# Editing an antibody Fv against a DUF4327 domain-containing protein

The target was a DUF4327 domain-containing protein from Gloeobacterales.

Target sequence: MVQAVRFSMDSLRREVRYRLESGNVLRSQPVAVLSKFYAPEEWCSLVEQLELLDIRLHDRLGELLGREEWPND

Starting heavy and light chains, each numbered sequentially: VH: EVQLVQSGAEVKKPGESLKISCKGSGYTDTDFYFGWVRQMPGKGLEWMGIIFLEDGFTRYSPSFQGQVTISADKSITTAYLQWSSLKASDTAMYYCARNSEEISGAFSHWGQGTLVTVSS VL: DIVMTQTPLSSPVTLGQPASISCRSSQSLVLSSGSNLLYWLQQRPGQPPRLLIYEASNRVSGVPDRFSGSGAGTDFTLKISRVEAEDVGVYYCMQGLEVPKTFGGGTKVEIK

Predicted starting complex, target first:
Amino acid sequence: MVQAVRFSMDSLRREVRYRLESGNVLRSQPVAVLSKFYAPEEWCSLVEQLELLDIRLHDRLGELLGREEWPND
Amino acid sequence: EVQLVQSGAEVKKPGESLKISCKGSGYTDTDFYFGWVRQMPGKGLEWMGIIFLEDGFTRYSPSFQGQVTISADKSITTAYLQWSSLKASDTAMYYCARNSEEISGAFSHWGQGTLVTVSS
Amino acid sequence: DIVMTQTPLSSPVTLGQPASISCRSSQSLVLSSGSNLLYWLQQRPGQPPRLLIYEASNRVSGVPDRFSGSGAGTDFTLKISRVEAEDVGVYYCMQGLEVPKTFGGGTKVEIK
């Protein structure tokens, strides 16, 4: 459990939290709904990063906020 | 089939407390939010805030933060709007509303409104 | 806060004639995907608001096809192709991009 570099997962969680708190998306909706907030190229890149973290497009958005697999320290 | 039924009209004096309610029915979804919208007499609509029924998280408009309390009781699918001390300027129609999965970013269903009158 | 400006304030119209309502936002409402988070509501006299159009141009199920929304970015339009008596009321635009969600000042449609 030694990682010197954080993934951008914290920034994604902040964006998802902001969109949930704004009512733009719902916790029960799939990760795929986030595509509306990204240009196609950005979305493809994000999906690749999510796959590296074993996060699939059909996972619920709320589960993204509950994940604690990548300690920053 | 989704219905939002609000509590009845209120006539109050400045300084009194008040809690009005909005009960939802006819739904099967577990993840949605209620919101409150103020309409002052002869004026337009003002977004006050929302509450997510599943976890109780609340987000307020800065104009209403600290002025009202939004709460909910998940067990009876009811949202509340509450004042600890009413002012005459709180006289308005108050609507509750909710989203749907198809239209998550806006209020797709609206209650009938609760008229609150605050006068000395 | 995103300021929403509607024009006209009042739109008296002859039955069967078109009506056009403009809404301008102080910031772009377009997402990187191309979707515009702009909504139109109708409030008939003595009634709660009713959602008509979501994401600029999509009619809510049950809304007559004489209502149409168009526009992008900062400039949006609601059109009623042939105004009927039941269309009397106040129309509001709303931005859904940022909290607080904000409404335009409203446009009263009435029969002259």

All structures and binding outcomes were computed predictions, and none was measured.

1. The first mutant changed light lysine 101 to glutamine. The lysine, in CDR-L3, lay against target Ser22 and hydrogen-bonded to its backbone and to target Asn24. The mutant scored far below the starting sequence, which remained the working design. No reliable pose emerged, but the shorter, neutral glutamine probably could not reproduce those bonds.

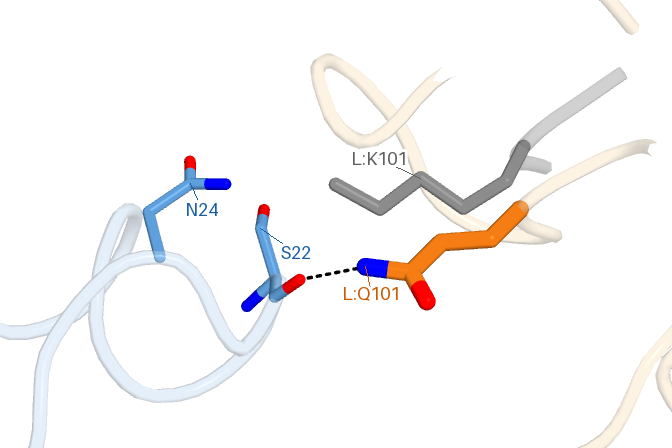
Light lysine 101 to glutamine beside target Ser22 and Asn24, with the old side chain gray, the new one orange and target residues blue. Only one of the repeated predictions is pictured each time, with dashes for its possible hydrogen bonds; the text follows the consensus of the predictions, so the two can differ.

2. Heavy phenylalanine 57 to asparagine was paired with light leucine 31 to aspartate. The phenylalanine rested on target Glu21, and the leucine on target Lys36 and Phe37. The pair scored far below the working design and could not be placed with confidence. Both edits made a hydrophobic contact residue polar, so either may have cost packing.

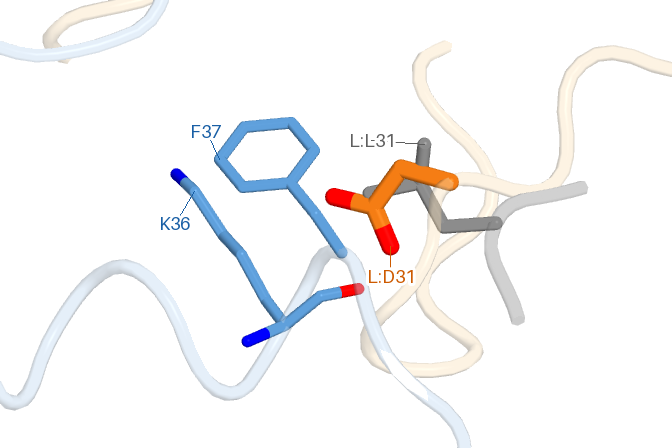
Light leucine 31 to aspartate, overlaid on the earlier pose, with target Lys36 and Phe37.

3. This mutant combined heavy aspartate 55 to tyrosine, light serine 32 to methionine and light lysine 101 to asparagine. The aspartate grazed target Arg27, the serine met target Tyr38 and Ala39, and the lysine bonded to target Ser22 and Asn24. It scored below the working design, with an uncertain pose. Losing the lysine was a plausible cause, given mutant 1.

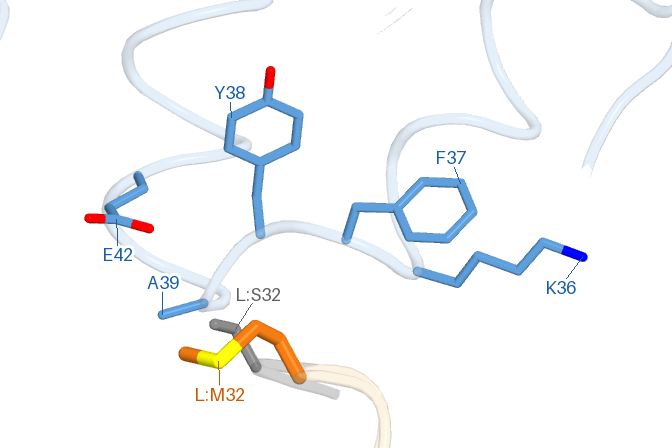
Light serine 32 to methionine near target Tyr38, Ala39 and Glu42.

4. Heavy phenylalanine 57 to tyrosine came with light valine 30 to glutamine and light glutamate 98 to isoleucine. The phenylalanine contacted target Glu21, the valine had no steady partner, and the glutamate brushed target Tyr18. The mutant scored above the working design and replaced it. Each new residue behaved much like its predecessor, while heavy Asp31 lost packing against target Arg27, so the contacts did not explain the gain.

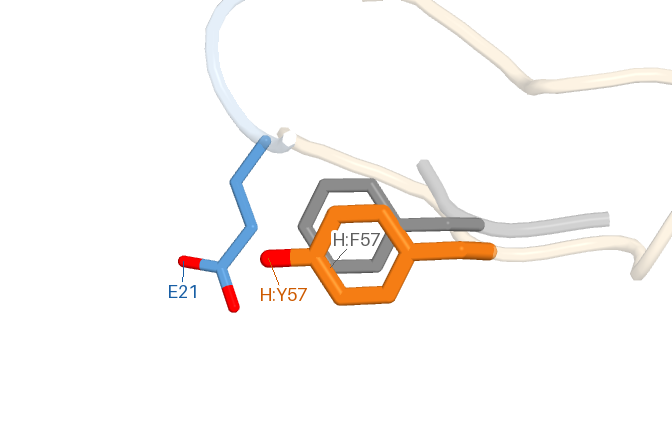
Heavy phenylalanine 57 to tyrosine beside target Glu21.

5. The edits were heavy aspartate 31 to methionine, heavy glycine 105 to threonine and light serine 33 to glutamate. The aspartate hydrogen-bonded to target Ser28, the glycine skimmed target Gly23 and Asn24, and the serine bonded to the backbone of target Lys36. Together they scored far below the working design and gave no dependable pose. Lost hydrogen bonds or crowding at the glycine could have been responsible.

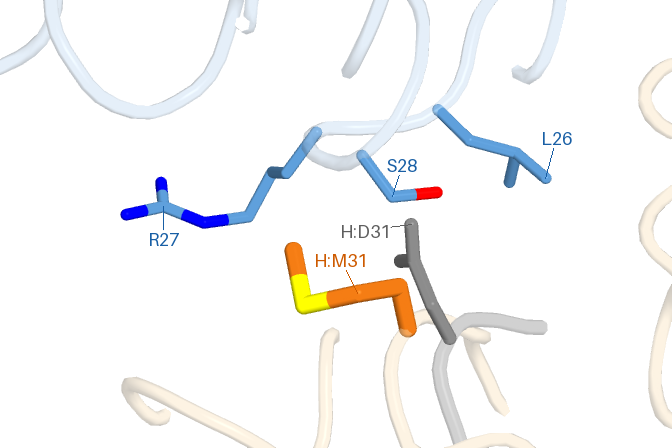
Heavy aspartate 31 to methionine with target Leu26, Arg27 and Ser28.

6. Heavy glutamate 101 to leucine joined light serine 33 to tyrosine and light serine 35 to glycine. The glutamate lightly touched target Leu26, Ser28 and Gln29. Light Ser33 bonded to the backbone of target Lys36, a residue light Ser35 only grazed. The result scored far below the working design. Its pose was unresolved, though tyrosine may have been too large for the serine's place.

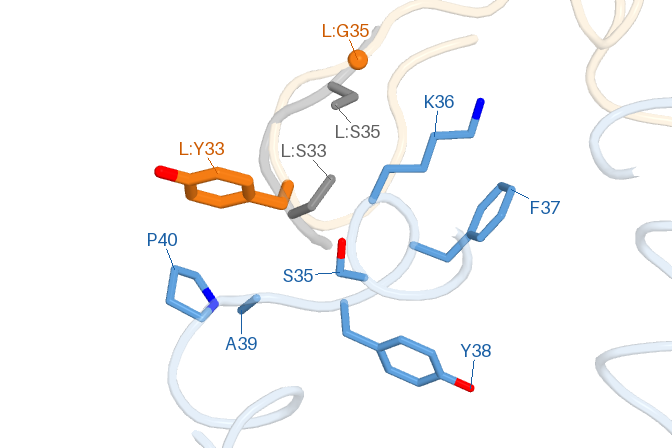
Light serine 33 to tyrosine and serine 35 to glycine along target Ser35 to Pro40.

7. Light serine 33 to tyrosine was next paired with light glycine 96 to tyrosine. The serine bonded to the target Lys36 backbone, and the glycine's backbone to target Asn24. This mutant also scored far below the working design, without a trustworthy pose. Large rings at two small, hydrogen-bonding positions probably obstructed a close approach.

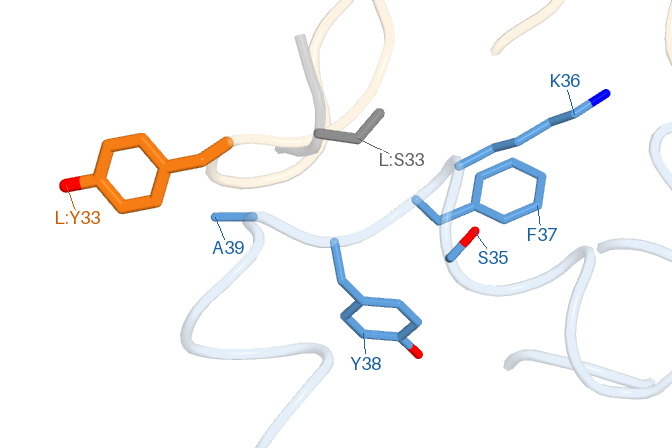
Light serine 33 to tyrosine along target Ser35 to Ala39.

8. Heavy arginine 59 to serine accompanied light isoleucine 98 to valine. In the working design, the arginine only brushed target Tyr18, Glu21 and Ser22, and the isoleucine grazed target Tyr18. The mutant scored about level and was not kept. The serine still grazed target Glu21 and the valine target Tyr18, with some packing shifts elsewhere, suggesting that neither old side chain contributed much.

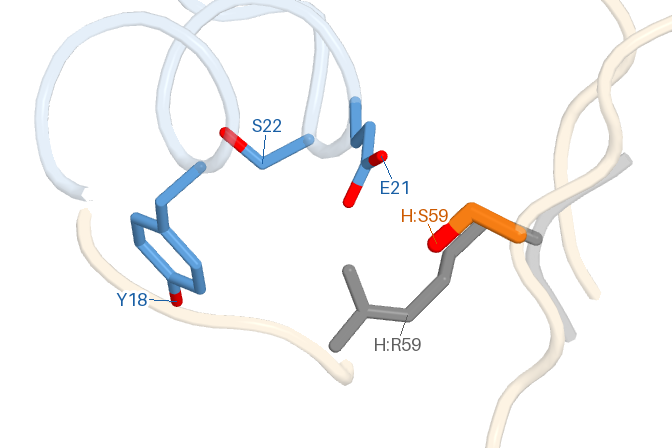
Heavy arginine 59 to serine with target Tyr18, Glu21 and Ser22.

9. The light chain received leucine 31 to isoleucine, serine 33 to tryptophan and lysine 101 to leucine. Light Leu31 lay against target Lys36 and Phe37, while the serine and lysine bonded to the backbones of target Lys36 and Ser22, respectively. The mutant scored below the working design. The new residues packed against the same partners, but both bonds vanished, as did a salt bridge from light Glu55 to target Lys36. Such losses apparently outweighed a new bridge from heavy Asp55 to target Arg17.

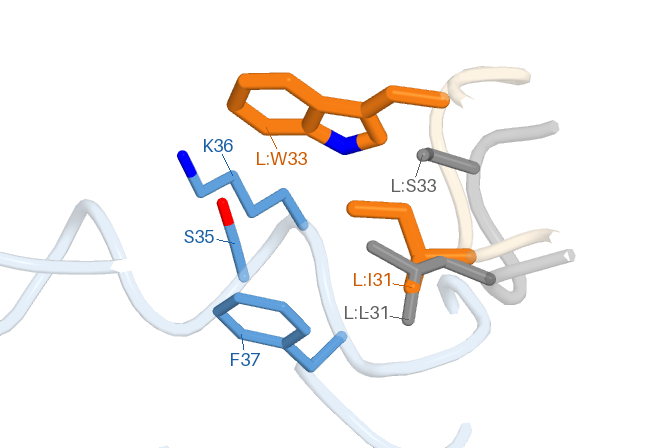
Light serine 33 to tryptophan and leucine 31 to isoleucine near target Lys36 and Phe37, with the old binder overlaid on the new pose.

10. A single edit in CDR-H3 changed heavy serine 104 to proline. The serine hydrogen-bonded to the backbone of target Asn24 and touched target Leu26. This mutant scored above the working design and was carried forward. Proline gave up the bond but packed across target Asn24, Val25 and Leu26. Its compact nonpolar ring probably suited this stretch and may have stiffened the binder's loop, offsetting light-chain backbone bonds lost to target Tyr18 and Arg19.

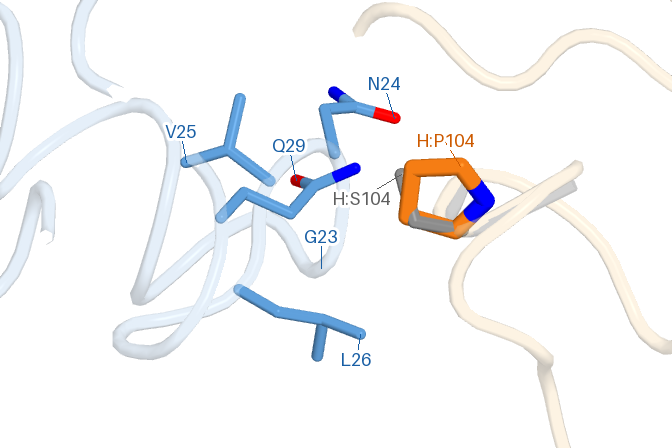
Heavy serine 104 to proline with target Asn24, Val25 and Leu26.

11. The neighboring edit, heavy glycine 105 to phenylalanine, replaced a residue that just reached target Gly23 and Asn24. It scored far below the working design, and no pose was convincing. The position probably lacked room for a ring or needed glycine's backbone freedom, so sparse contact did not make it free to change.

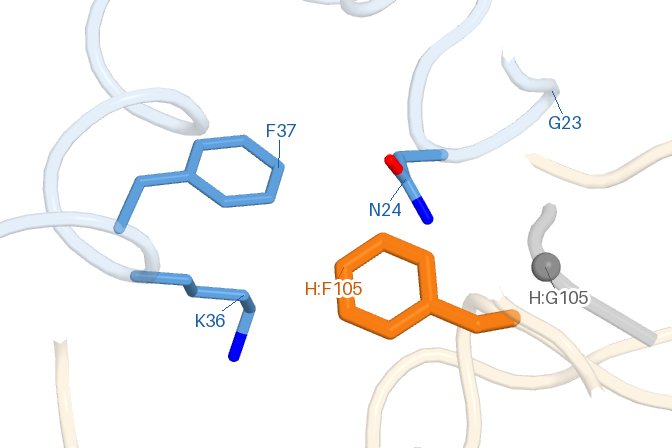
Heavy glycine 105 to phenylalanine with target Gly23, Asn24, Lys36 and Phe37.

12. Light leucine 31 to isoleucine was combined with light serine 33 to tyrosine. The leucine touched target Lys36 and Phe37, and the serine bonded to that lysine's backbone. The combination scored far below the working design. Isoleucine preserved its partners, whereas tyrosine left target Lys36 for Pro40 and lost the bond, making it the likelier cause.

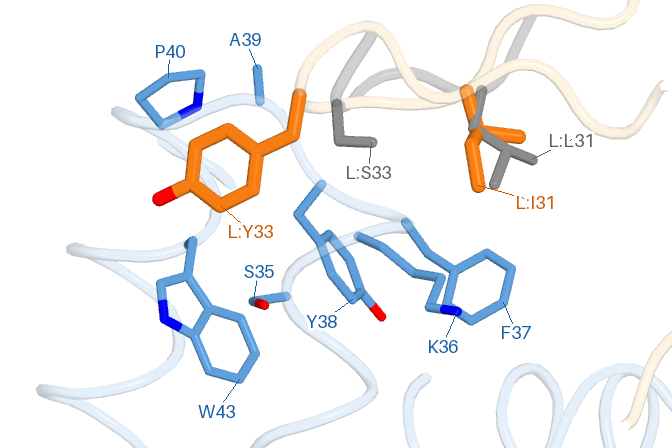
Light serine 33 to tyrosine and leucine 31 to isoleucine with target Lys36, Phe37 and Pro40.

13. Heavy aspartate 31 to phenylalanine came with light serine 32 to methionine. The aspartate bonded to the backbones of target Arg27 and Ser28 and to the latter's side chain, while the binder's serine contacted target Tyr38 and Ala39. The mutant scored far below the working design. Both replacements still packed there, but phenylalanine could not make the aspartate's hydrogen bonds, which likely explained the drop.

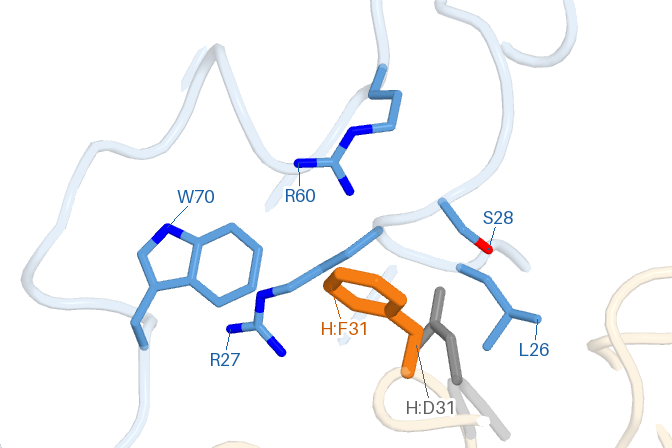
Heavy aspartate 31 to phenylalanine with target Leu26, Arg27 and Ser28.

14. The heavy chain received tyrosine 33 to arginine and phenylalanine 52 to valine. The tyrosine lay on target Gly23 and bonded to its backbone, and the phenylalanine skimmed target Leu20, Glu21 and Gly23. Scoring far below the working design, the mutant had no reliable pose. Flexible, charged arginine may have been a poor substitute for a flat ring against glycine.

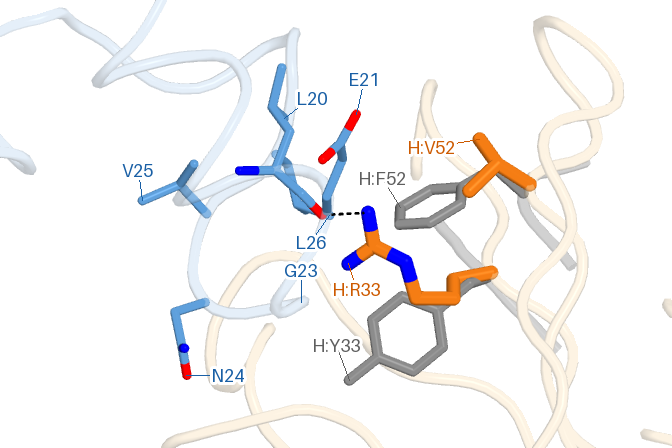
Heavy tyrosine 33 to arginine and phenylalanine 52 to valine with target Leu20, Glu21 and Gly23.

15. Heavy phenylalanine 52 to lysine, proline 104 to tyrosine and glycine 105 to leucine were tried together. The proline covered target Asn24 to Leu26, while the other two made glancing contacts around target Gly23. These edits scored far below the working design and left the pose uncertain. Adjacent bulky residues in CDR-H3 probably crowded the target loop, although the new charge could also have mattered.

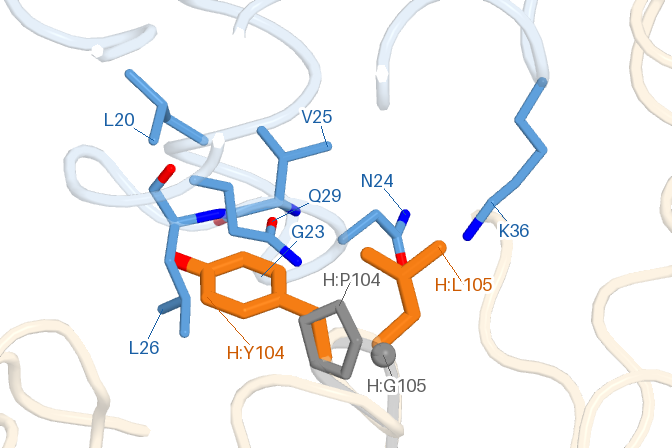
Heavy proline 104 to tyrosine and glycine 105 to leucine, overlaid on the earlier pose, along target Gly23 to Leu26.

16. Heavy phenylalanine 52 to asparagine was paired with heavy serine 108 to tyrosine. The phenylalanine brushed target Leu20, Glu21 and Gly23, and the serine had no consistent target contact. The pair scored above the working design and took its place. Asparagine only grazed target Leu26, and the new tyrosine found no steady partner. However, heavy Tyr33 exchanged its bond to the target Gly23 backbone for bonds to the backbones of target Leu20 and Val25, and packed against target Leu26. A smaller neighbor may have let it settle differently, though neither edit was tested alone.

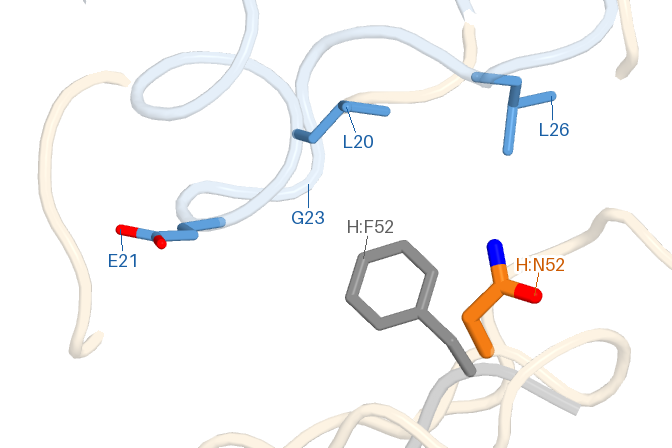
Heavy phenylalanine 52 to asparagine with target Leu20, Glu21, Gly23 and Leu26.

17. Light glycine 96 to serine accompanied light lysine 101 to arginine. Both old residues hydrogen-bonded to target Asn24, and the lysine also to the target Ser22 backbone. The mutant scored below the working design. Serine added a bond to target Asn24, while arginine lost that partner and bonded to the backbones of target Ser22 and Gly23. Lysine's geometry may have mattered beyond its charge, but the serine's effect could not be separated.

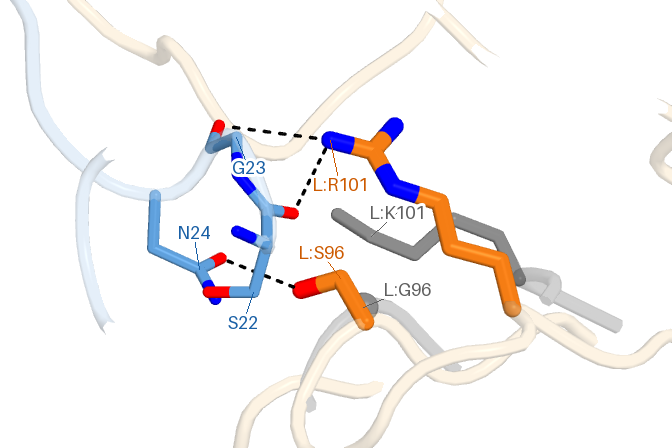
Light lysine 101 to arginine and glycine 96 to serine with target Ser22, Gly23 and Asn24.

18. Heavy arginine 59 to histidine and heavy proline 104 to tyrosine joined light leucine 31 to tyrosine. The arginine bonded to the target Glu21 backbone, the proline covered target Asn24 to Leu26, and the leucine met target Lys36 and Phe37. This mutant scored far below the working design. Histidine lost the bond, heavy Tyr104 traded target Val25 and Leu26 for Gln29, and light Tyr31 left target Lys36 and bonded to target Arg19. The new contacts apparently did not repay those lost.

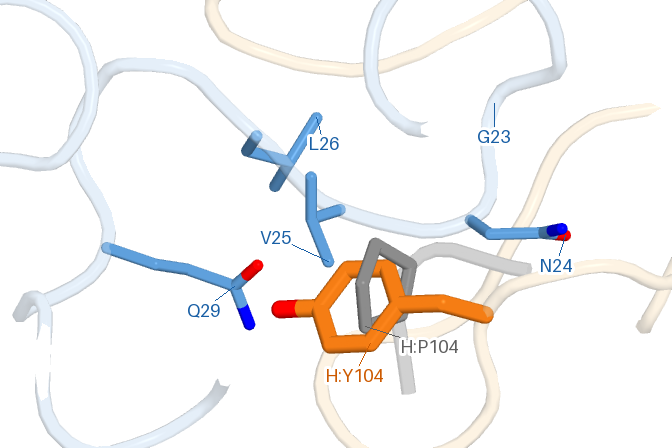
Heavy proline 104 to tyrosine with target Asn24, Val25, Leu26 and Gln29.

The best design was mutant 16, which also carried the edits of mutants 4 and 10. It scored far above the start, and its interface was predicted with moderate confidence.

Final sequence: VH: EVQLVQSGAEVKKPGESLKISCKGSGYTDTDFYFGWVRQMPGKGLEWMGIINLEDGYTRYSPSFQGQVTISADKSITTAYLQWSSLKASDTAMYYCARNSEEIPGAFYHWGQGTLVTVSS VL: DIVMTQTPLSSPVTLGQPASISCRSSQSLQLSSGSNLLYWLQQRPGQPPRLLIYEASNRVSGVPDRFSGSGAGTDFTLKISRVEAEDVGVYYCMQGLIVPKTFGGGTKVEIK

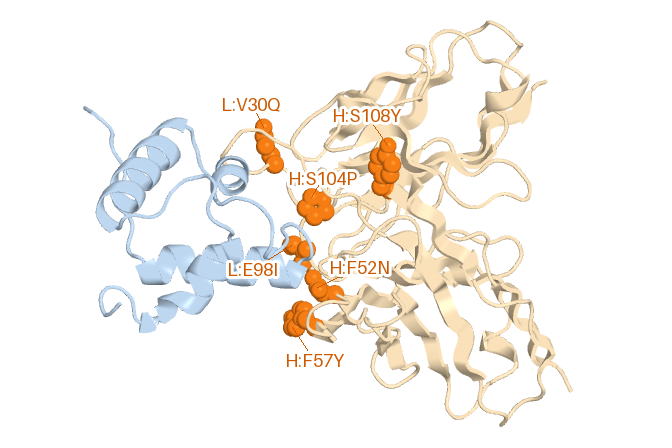
The whole final complex, with the target pale blue, the binder pale orange and side chains that differ from the start as orange spheres.

The predictions favored a binder that followed the target's backbone closely from Ser22 to Ser28. Light position 101 did best as lysine, bonding to target Ser22 and Asn24, and heavy position 31 as aspartate, accepting hydrogen bonds from target Arg27 and Ser28. Heavy Tyr33 supplied both a ring for packing and a hydroxyl for backbone bonds, with a small polar asparagine at heavy position 52. Compact heavy Pro104, the only gain traced to a single edit, covered target Asn24 to Leu26, while heavy Gly105 and light Gly96 bonded to the same loop through their backbones.

Around target Lys36 to Tyr38, the models favored hydrophobic leucine at light position 31, small serines at light positions 32 and 33, and a salt bridge from light Glu55. They disfavored a ring at heavy position 105 and every mutant that enlarged light Ser33 or replaced light Lys101 or heavy Asp31, although most of those carried other edits too. Changes were better tolerated at weakly engaged positions such as light 30 and 98, and the main pattern to avoid was trading a close hydrogen bond for a bulky side chain.